Target, a cyclic nucleotide-binding domain-containing protein from Eubacteriales: MIELPSQLYALGKPKVFSKGTHIYHTQQAVTQCYYIISGIVKVYIDHRNGKRSALDFFNGGDWLGEISIFIHEDTIKENQVLEEVHCLEFDLNMLQEYCNSSSNISFYFATYMANKLLDRSYRMSEYMNYSLAEKLAQFIIRYEKNGIYSISHTDASEYLNVSYRHVLYIIKKFCDQGILKKEKHYRITDYTQLEEYVDCHGSSE

Starting binder, a nanobody (VHH): QVQLVESGGALVQPGGSLRLSCAASGFTSPIILIRWYRQAPGKEREWVAGMPVPLNNISYEDSVKGRFTISRDDARNTVYLQMNSLKPEDTAVYYCNVFSDDEYWGQGTQVTVSS

This is the structural model for those sequences.
């Protein structure tokens, strides 16, 4: 996690977004940027054929709207708050002015976006080279909190670009193997077996 | 009722040290962000240090970096600002600021650095 420049820390206005709300409205230009301190936001695209793809889940340390600092975005991606968000709000024009006047701030955003691009490139490579079980295991490890996996199967299927039924099948497989236990959410009961899926490269399963 | 009470402000000689405390009470929501600000006479309030509790990503204003340290004692629900190598330009009223369900401010504690 790269350090947030002190000037941005000082100037960010605290803001809260409730679960189920949208931070950006579609078809409108970005005028505000947000630095997430806690919570979860799903960013997704609804395709013309009726399918939905989740591009990413953003949480603490992530930005929303930061691309608009540097280039004009014609299409605003859909977003939805999955877990109440506490964040710092910034005016876009103000951030553009700071980036023009401070190489430290510009370099921070360049580094942040470079890391984000790299992570997305790895995730695309994983999609092409790993089985659904491996991808779901990676997703569970990435998004569990204190041994509890609470992401909905619908959201997981959108992230992994697979059917809801495929996600259910693998979840059942993990439960049958003693890796997960169904409670209100799923509790991880065998981290070693779950991590074995993550460490396996070149598997067709 | 949410309350933030700063203490520890004093008169100190240049080069000295102080530890400011901000006692937090009445919070029913998690504390998300802790910040220290200061305001010298006739000047605007300026940010000094920030601590986003979930992220462990502490940051300092450039002129105090390396001299000031923000910390938290969860058991006492208290936030600290350790100020070392104090200079006359550090003279100000210091304010604790906390973000949880809303933004809250303390009433301030006076720090005076003078020979």
């Amino acid at each position: 996690m790269i350090e947030l420049p002190s000037q941005l820390y000082a100037l960010g206005k605290p803001k809260v977004f409730s679960k189920g709300t949208h931070i950006y409205h579609t078809q409108q230009a970005v005028t505000q940027c947000y630095y997430i301190i806690s919570g979860i936001v799903k960013v997704y695209i609804d395709h013309r054929n009726g399918k939905r793809s989740a591009l990413d889940f953003f949480n603490g340390g992530d930005w929303l709207g930061e691309i608009s600092i540097f280039i004009h975005e014609d299409t605003i991606k859909e977003n939805q708050v999955l877990e109440e968000v506490h964040c710092l709000e910034f005016d876009l024009n103000m951030l553009q002015e700071y980036c023009n006047s401070s190489s430290n701030i510009s370099f921070y955003f360049a580094t942040y976006m470079a890391n984000k691009l790299l992570d997305r490139s790895y995730r695309m490579s994983e999609y092409m080279n790993y089985s659904l079980a491996e991808k779901l295991a990676q997703f569970i490890i990435r998004y569990e909190k204190n041994g509890i996996y609470s992401i909905s199967h619908t959201d997981a299927s959108e992230y992994l670009n697979v059917s809801y039924r495929h996600v259910l099948y693998i979840i059942k497989k993990f439960c049958d193997q003693g890796i997960l236990k169904k409670e209100k959410h799923y509790r991880i009961t065998d981290y070693t077996q779950l991590e074995e899926y993550v460490d396996c490269h070149g598997s067709s399963e | 009722q949410v309350q933030l009470v700063e203490s520890g402000g004093a008169l100190v000689q240049p080069g000295g040290s102080l530890r400011l405390s901000c006692a937090a009470s009445g919070f029913t929501s998690p504390i998300i962000l802790i910040r220290w600000y200061r305001q010298a006479p006739g000047k605007e309030r300026e940010w000094v240090a920030g601590m986003p509790v979930p992220l462990n990503n502490i940051s300092y204003e450039d002129s105090v970096k390396g001299r000031f340290t923000i910390s938290r004692d969860d058991a006492r629900n208290t936030v600290y600002l350790q100020m070392n190598s104090l200079k006359p330009e550090d003279t100000a009223v210091y304010y604790c600021n906390v973000f949880s369900d809303d933004e809250y401010w303390g009433q301030g504690t006076q720090v005076t650095v003078s020979s």

The site on the target combined an N-terminal stretch (Met1 to Leu4), a helix bearing Ser6, Tyr9 and Ala10, loop glycines 12 and 60, and strands carrying Pro14 to Val16, Tyr35 to Ser38 and His86 to Leu88. Numbering runs sequentially along each chain, without an antibody scheme. All structures and effects here came from prediction rather than measurement, and real binding may differ.

In the starting design, CDR1 placed Ile32 and Leu33 against the target's Ile37, while Arg35 hydrogen-bonded to the backbone of target Gly12. Framework Trp47 covered the helix, CDR2 lay over Tyr9 and the surface around Tyr35, and CDR3 met the Pro14 strand and His86. Each design was compared with the parent sequence, the best one up to that point.

The first design, G50N + L55K, was predicted to be deleterious. In CDR2, Gly50 had made no stable contact, whereas Leu55 had rested against the target's Met1, Tyr35 and Gly60. The variant could not be placed reliably on the target. A charge on this largely nonpolar patch may have been costly, but so may a side chain at position 50, and the two effects could not be separated.

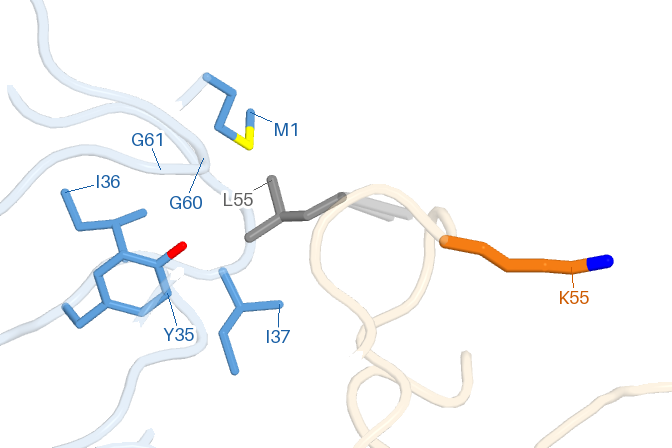
L55K laid onto the earlier design's pose, with the old side chain in gray, the new one in orange, and target residues including Met1, Tyr35 and Gly60 in blue. Dashes in these pictures mark polar contacts in a single prediction; a bond that most other predictions lack is treated as absent in the text.

I58V, also in CDR2, was predicted to be neutral. Isoleucine and valine alike only grazed the target's Glu3, so the lost methyl group probably contributed little. The parent sequence was kept.

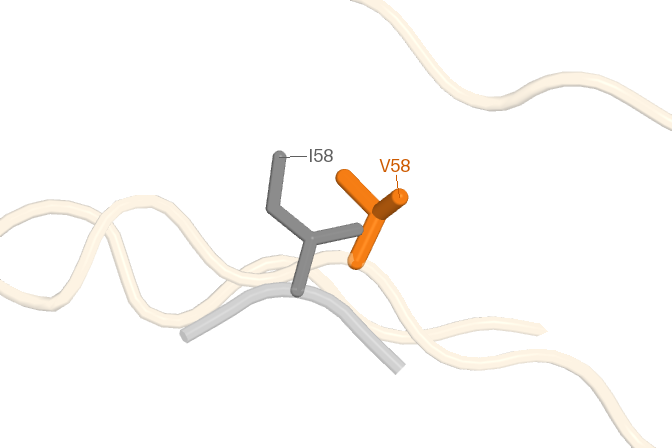
I58V, with no target residue near enough to be drawn.

In CDR3, F99Y + S100Q was predicted to be tolerated, with no clear gain. Phe99 had lain against the target's Pro14, Lys15, Val16 and His86. Tyrosine kept Pro14 and His86 and hydrogen-bonded to the latter, but lost Lys15 and Val16. Gln100 gave up the backbone hydrogen bond from Ser100 to that histidine, while binder Pro54 gained contact with target Ser38. Gains and losses may have canceled, and the pair was not adopted.

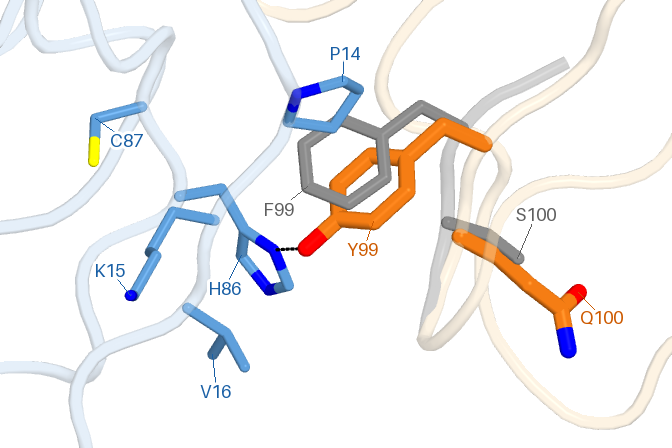
F99Y + S100Q beside the target's Pro14, Lys15, Val16 and His86.

L55V was computed to be unfavorable. Where leucine had reached the target's Met1, Tyr35 and Gly60, valine left the complex without a dependable pose. Valine is also hydrophobic, but shorter and branched closer to the backbone, which suggested that this patch selected for shape as well as nonpolar character.

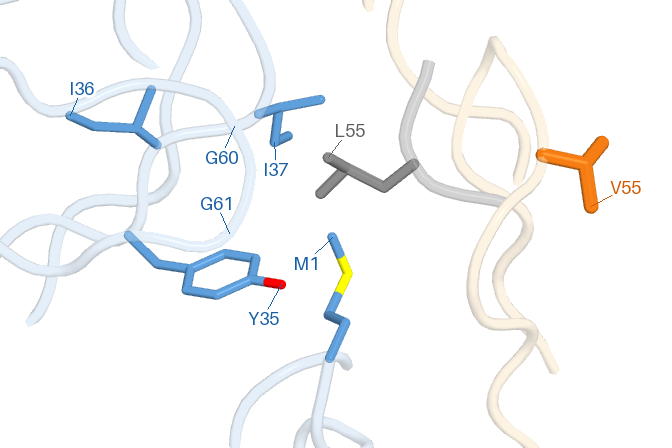
L55V laid onto the earlier design's pose, near the target's Met1, Tyr35 and Gly60.

The CDR2 mutation N57Q was predicted to be beneficial, and this design became the parent sequence. Asn57 had touched the target's Glu3 and formed a backbone hydrogen bond with Tyr9. Glutamine, which carries the same amide on a longer arm, kept only the Glu3 contact. The contacts therefore did not explain the gain.

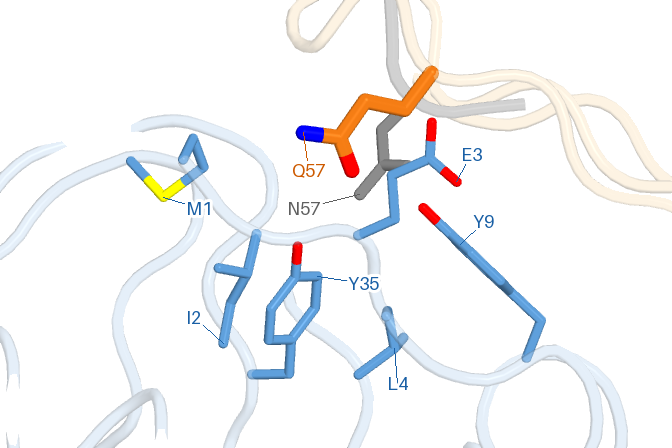
N57Q with the target's Glu3, Leu4 and Tyr9 nearby.

L55Y was predicted to be strongly damaging. In the new parent sequence, Leu55 sat against the target's Tyr35, Ile37 and Gly60, but with tyrosine no convincing arrangement emerged. A long, rigid ring with a polar tip presumably could not reproduce the fit of leucine, so extra bulk was no substitute for shape.

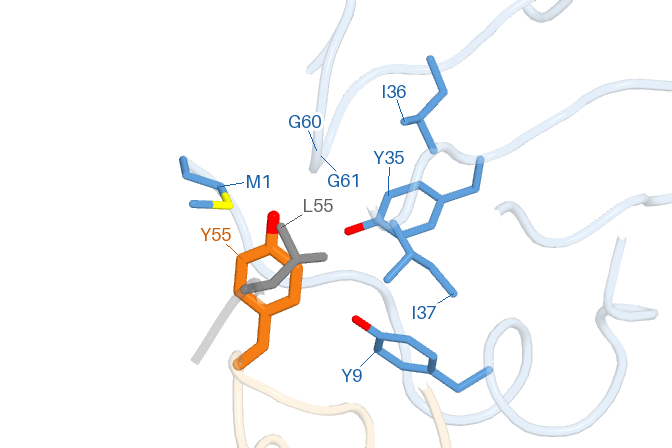
L55Y among target residues including Tyr35, Ile37 and Gly60.

S29G + I31F, in CDR1, was predicted to be advantageous and was carried forward alongside N57Q. Neither position made lasting contact with the target before or after. The benefit may have been indirect, through the conformation of the loop, and could not be assigned to either mutation alone.

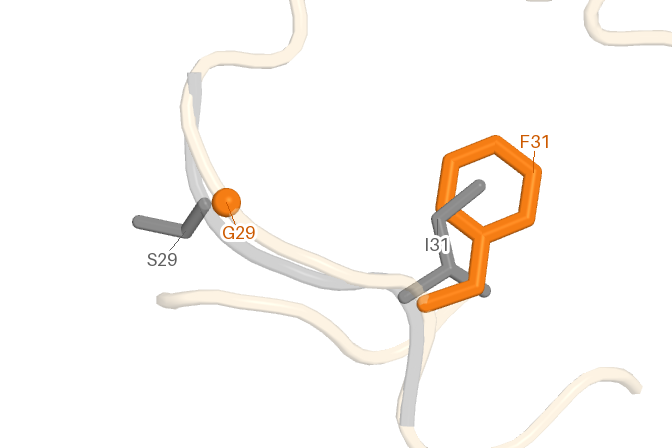
S29G + I31F, with no target residue close enough to appear.

S59R + F99R was computed to be highly unfavorable. Ser59 in CDR2 had fitted against the target's Ser6 and Tyr9, and Phe99 had spanned Pro14 to Val16 and His86. With both arginines, the binder's placement became uncertain. Crowding at the helix, or trading an aromatic ring for a positive charge near target Lys15, could each have been responsible.

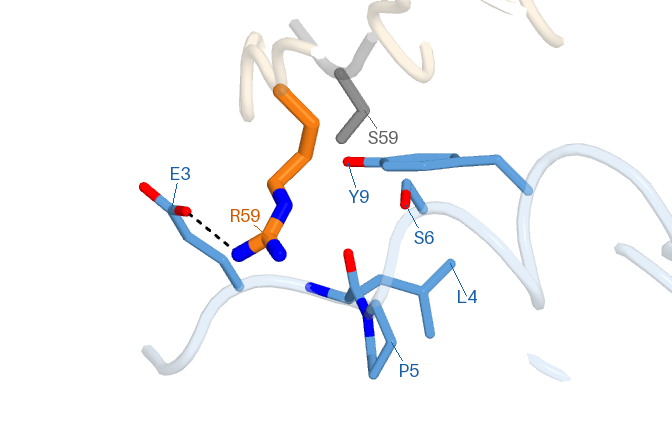
S59R beside the target's Glu3, Leu4, Pro5, Ser6 and Tyr9.

L55A was predicted to be severely deleterious. Leucine had bridged the target's Met1, Tyr35, Ile37 and Gly60, and alanine yielded no reliable pose. A lone methyl group probably left this patch unfilled. Since valine and tyrosine had also fared poorly, the position appeared to need leucine's particular reach and branching.

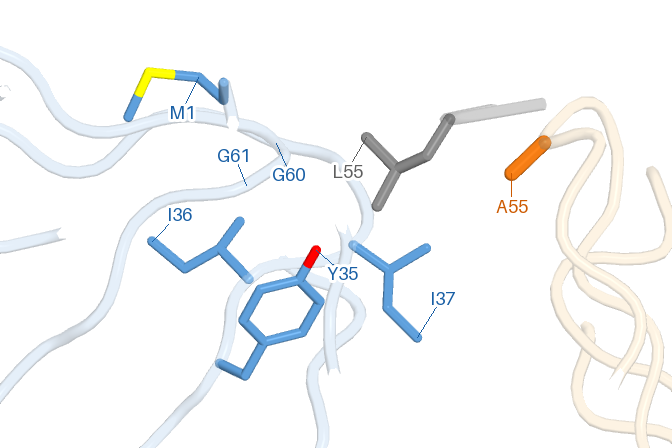
L55A near the target's Met1, Tyr35, Ile37 and Gly60.

D101Y, in CDR3, was predicted to be very damaging. Asp101 had only brushed the target's Val16, whereas tyrosine settled against Glu84 and His86. Added contact thus did not make a better design, and the contacts gave no reason for the decline. The aspartate may have mattered for its charge or for the shape of the loop.

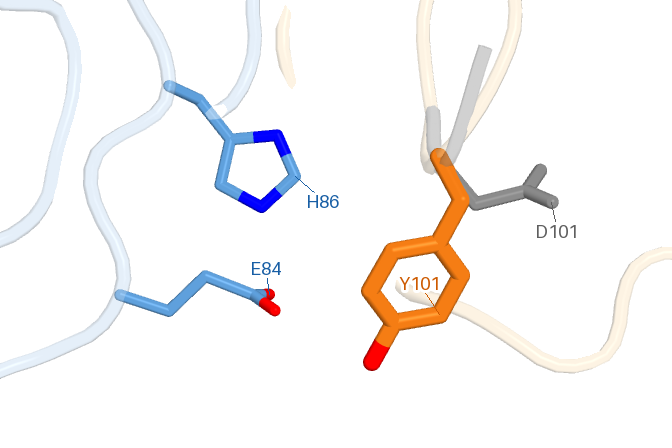
D101Y next to the target's Glu84 and His86.

D101L was computed to be markedly unfavorable as well. Leucine made the same glancing contact with the target's Val16 as aspartate. Two different bulky side chains had now given similar outcomes, pointing to the loss of aspartate as the likely cause. This residue often stabilizes turns, and here it may have supported the loop that presented Phe99.

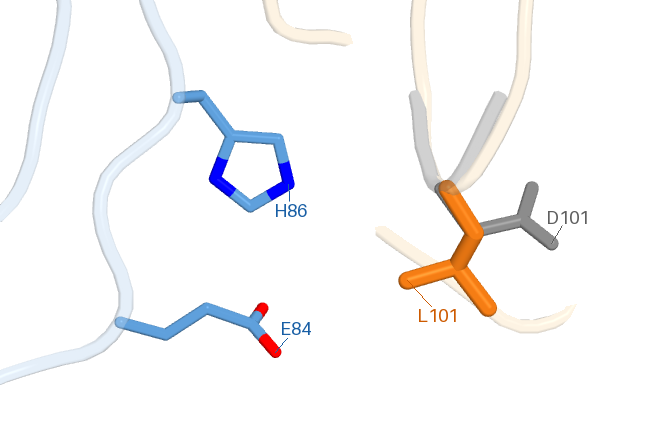
D101L with the target's Glu84 and His86.

Further along CDR3, E103Y was predicted to be strongly deleterious. Glu103 had leaned on the target's Pro14, while tyrosine made no steady contact. Aromatic rings often stack well on proline, but this one did not. The lost contact, the lost negative charge, or both may have mattered.

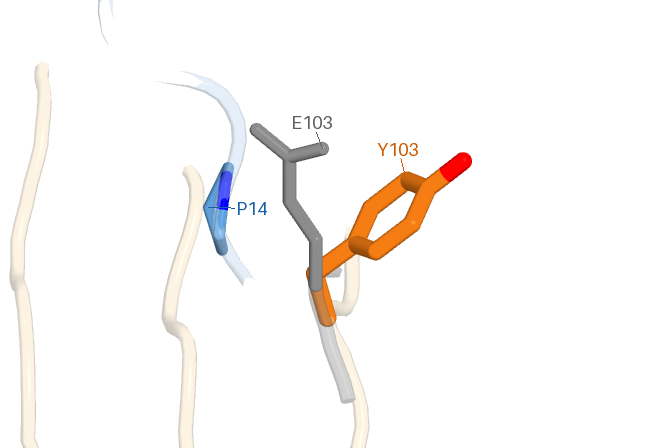
E103Y and the target's Pro14.

R35Y, in CDR1, was predicted to be neutral. Arg35 had hydrogen-bonded to the target backbone at Tyr9 and Gly12 and touched Pro14, whereas the new tyrosine only skimmed Tyr9 and Leu88. Other contacts shifted. Binder Leu33 exchanged target Leu88 for Pro14, binder Pro52 reached target Ile37, and binder Tyr60 gained a backbone hydrogen bond with target Ser6. Meanwhile, binder Ser59 and Phe99 lost target Ser6 and Lys15, respectively. This rearrangement may have compensated for the missing arginine bonds, but the parent sequence stayed unchanged.

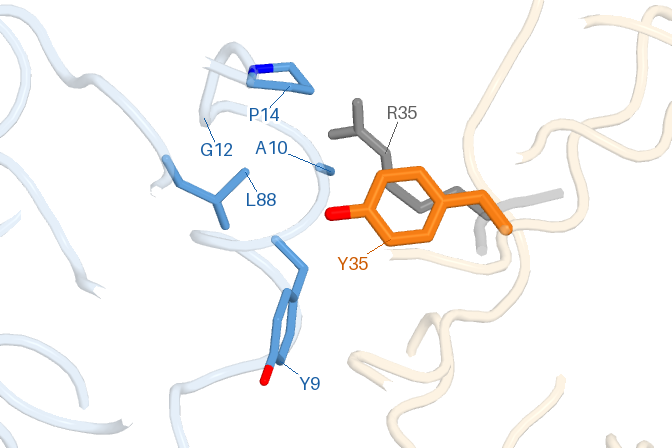
R35Y near the target's Tyr9, Gly12, Pro14 and Leu88.

R35G was computed to be severely unfavorable. It too removed the arginine that had engaged the target's Tyr9, Gly12 and Pro14, but this time no trustworthy pose remained. Because tyrosine had been tolerated, the lost hydrogen bonds were unlikely to be the whole explanation. A large side chain was probably needed to fill space or support neighboring binder residues.

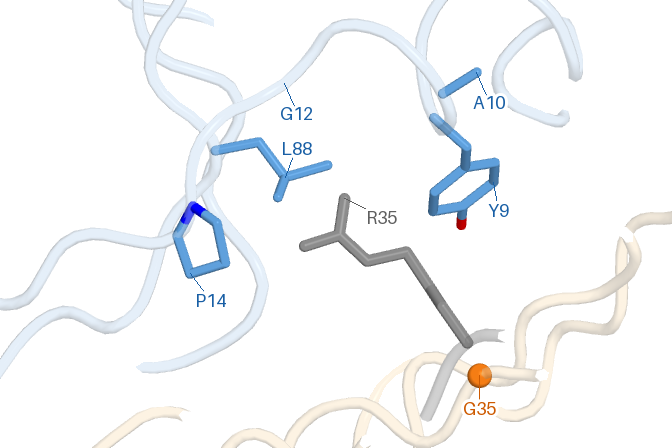
R35G with the target's Tyr9, Ala10, Gly12, Pro14 and Leu88.

I32G, also in CDR1, was predicted to be highly damaging. Ile32 had lain against the target's Ile37 and His86, and the glycine variant had no well-defined placement. Removing the side chain likely cost hydrophobic packing across these strands and may also have loosened the loop.

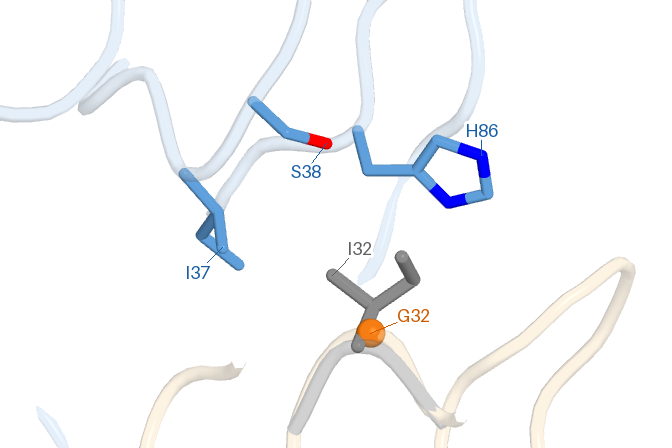
I32G beside the target's Ile37, Ser38 and His86.

P52L, in CDR2, was predicted to be strongly beneficial and became the parent sequence. Proline had touched only the target's Tyr9, while leucine also reached Leu4 and Ile37. Its longer nonpolar side chain plausibly filled a hydrophobic space between the N-terminal stretch, helix and strand. The gain came although binder Leu33 lost contact with target Ile37, and Gln57 lost a hydrogen bond to target Tyr9 that it had formed in the preceding parent sequence.

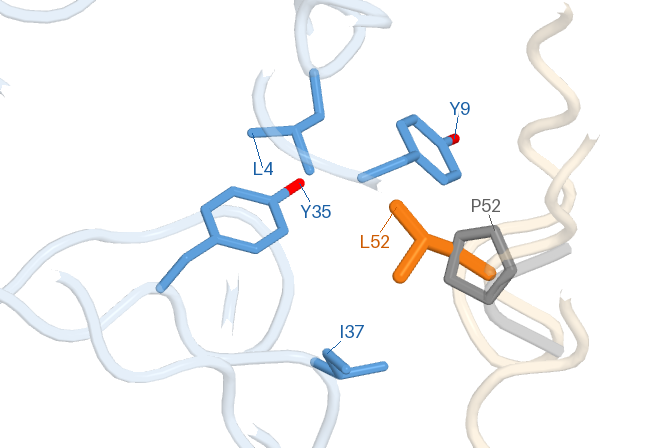
P52L among the target's Leu4, Tyr9, Tyr35 and Ile37.

The best design overall carried S29G + I31F + P52L + N57Q. It was computed to be far more favorable than the start, and its interface was predicted with confidence.

Final sequence: QVQLVESGGALVQPGGSLRLSCAASGFTGPFILIRWYRQAPGKEREWVAGMLVPLNQISYEDSVKGRFTISRDDARNTVYLQMNSLKPEDTAVYYCNVFSDDEYWGQGTQVTVSS

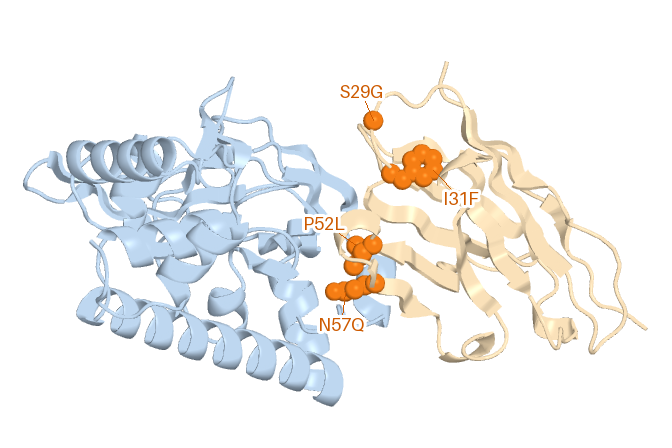
The whole final complex, with the target in pale blue, the binder in pale orange, and side chains that differ from the start as orange spheres.

For this target, the predictions favored well-fitted hydrophobic side chains: binder Leu52 against target Leu4, Tyr9 and Ile37, binder Leu55 against target Met1, Tyr35 and Gly60, and binder Ile32 against target Ile37 and His86. They were consistent with an aromatic residue at binder position 99, over target Pro14 and His86, and favored a large one at 35, where arginine bonded to the target backbone and tyrosine did about as well. Binder Trp47 covered the helix at both start and finish but was never varied.

Around this core, the predictions preferred Gln57 beside target Glu3, the Gly29 and Phe31 pair in CDR1, and retention of the acidic Asp101 and Glu103. They argued against smaller or bulkier replacements for Leu55, glycine at 32 or 35, arginines at 59 and 99 together, and large uncharged residues in place of those CDR3 acids.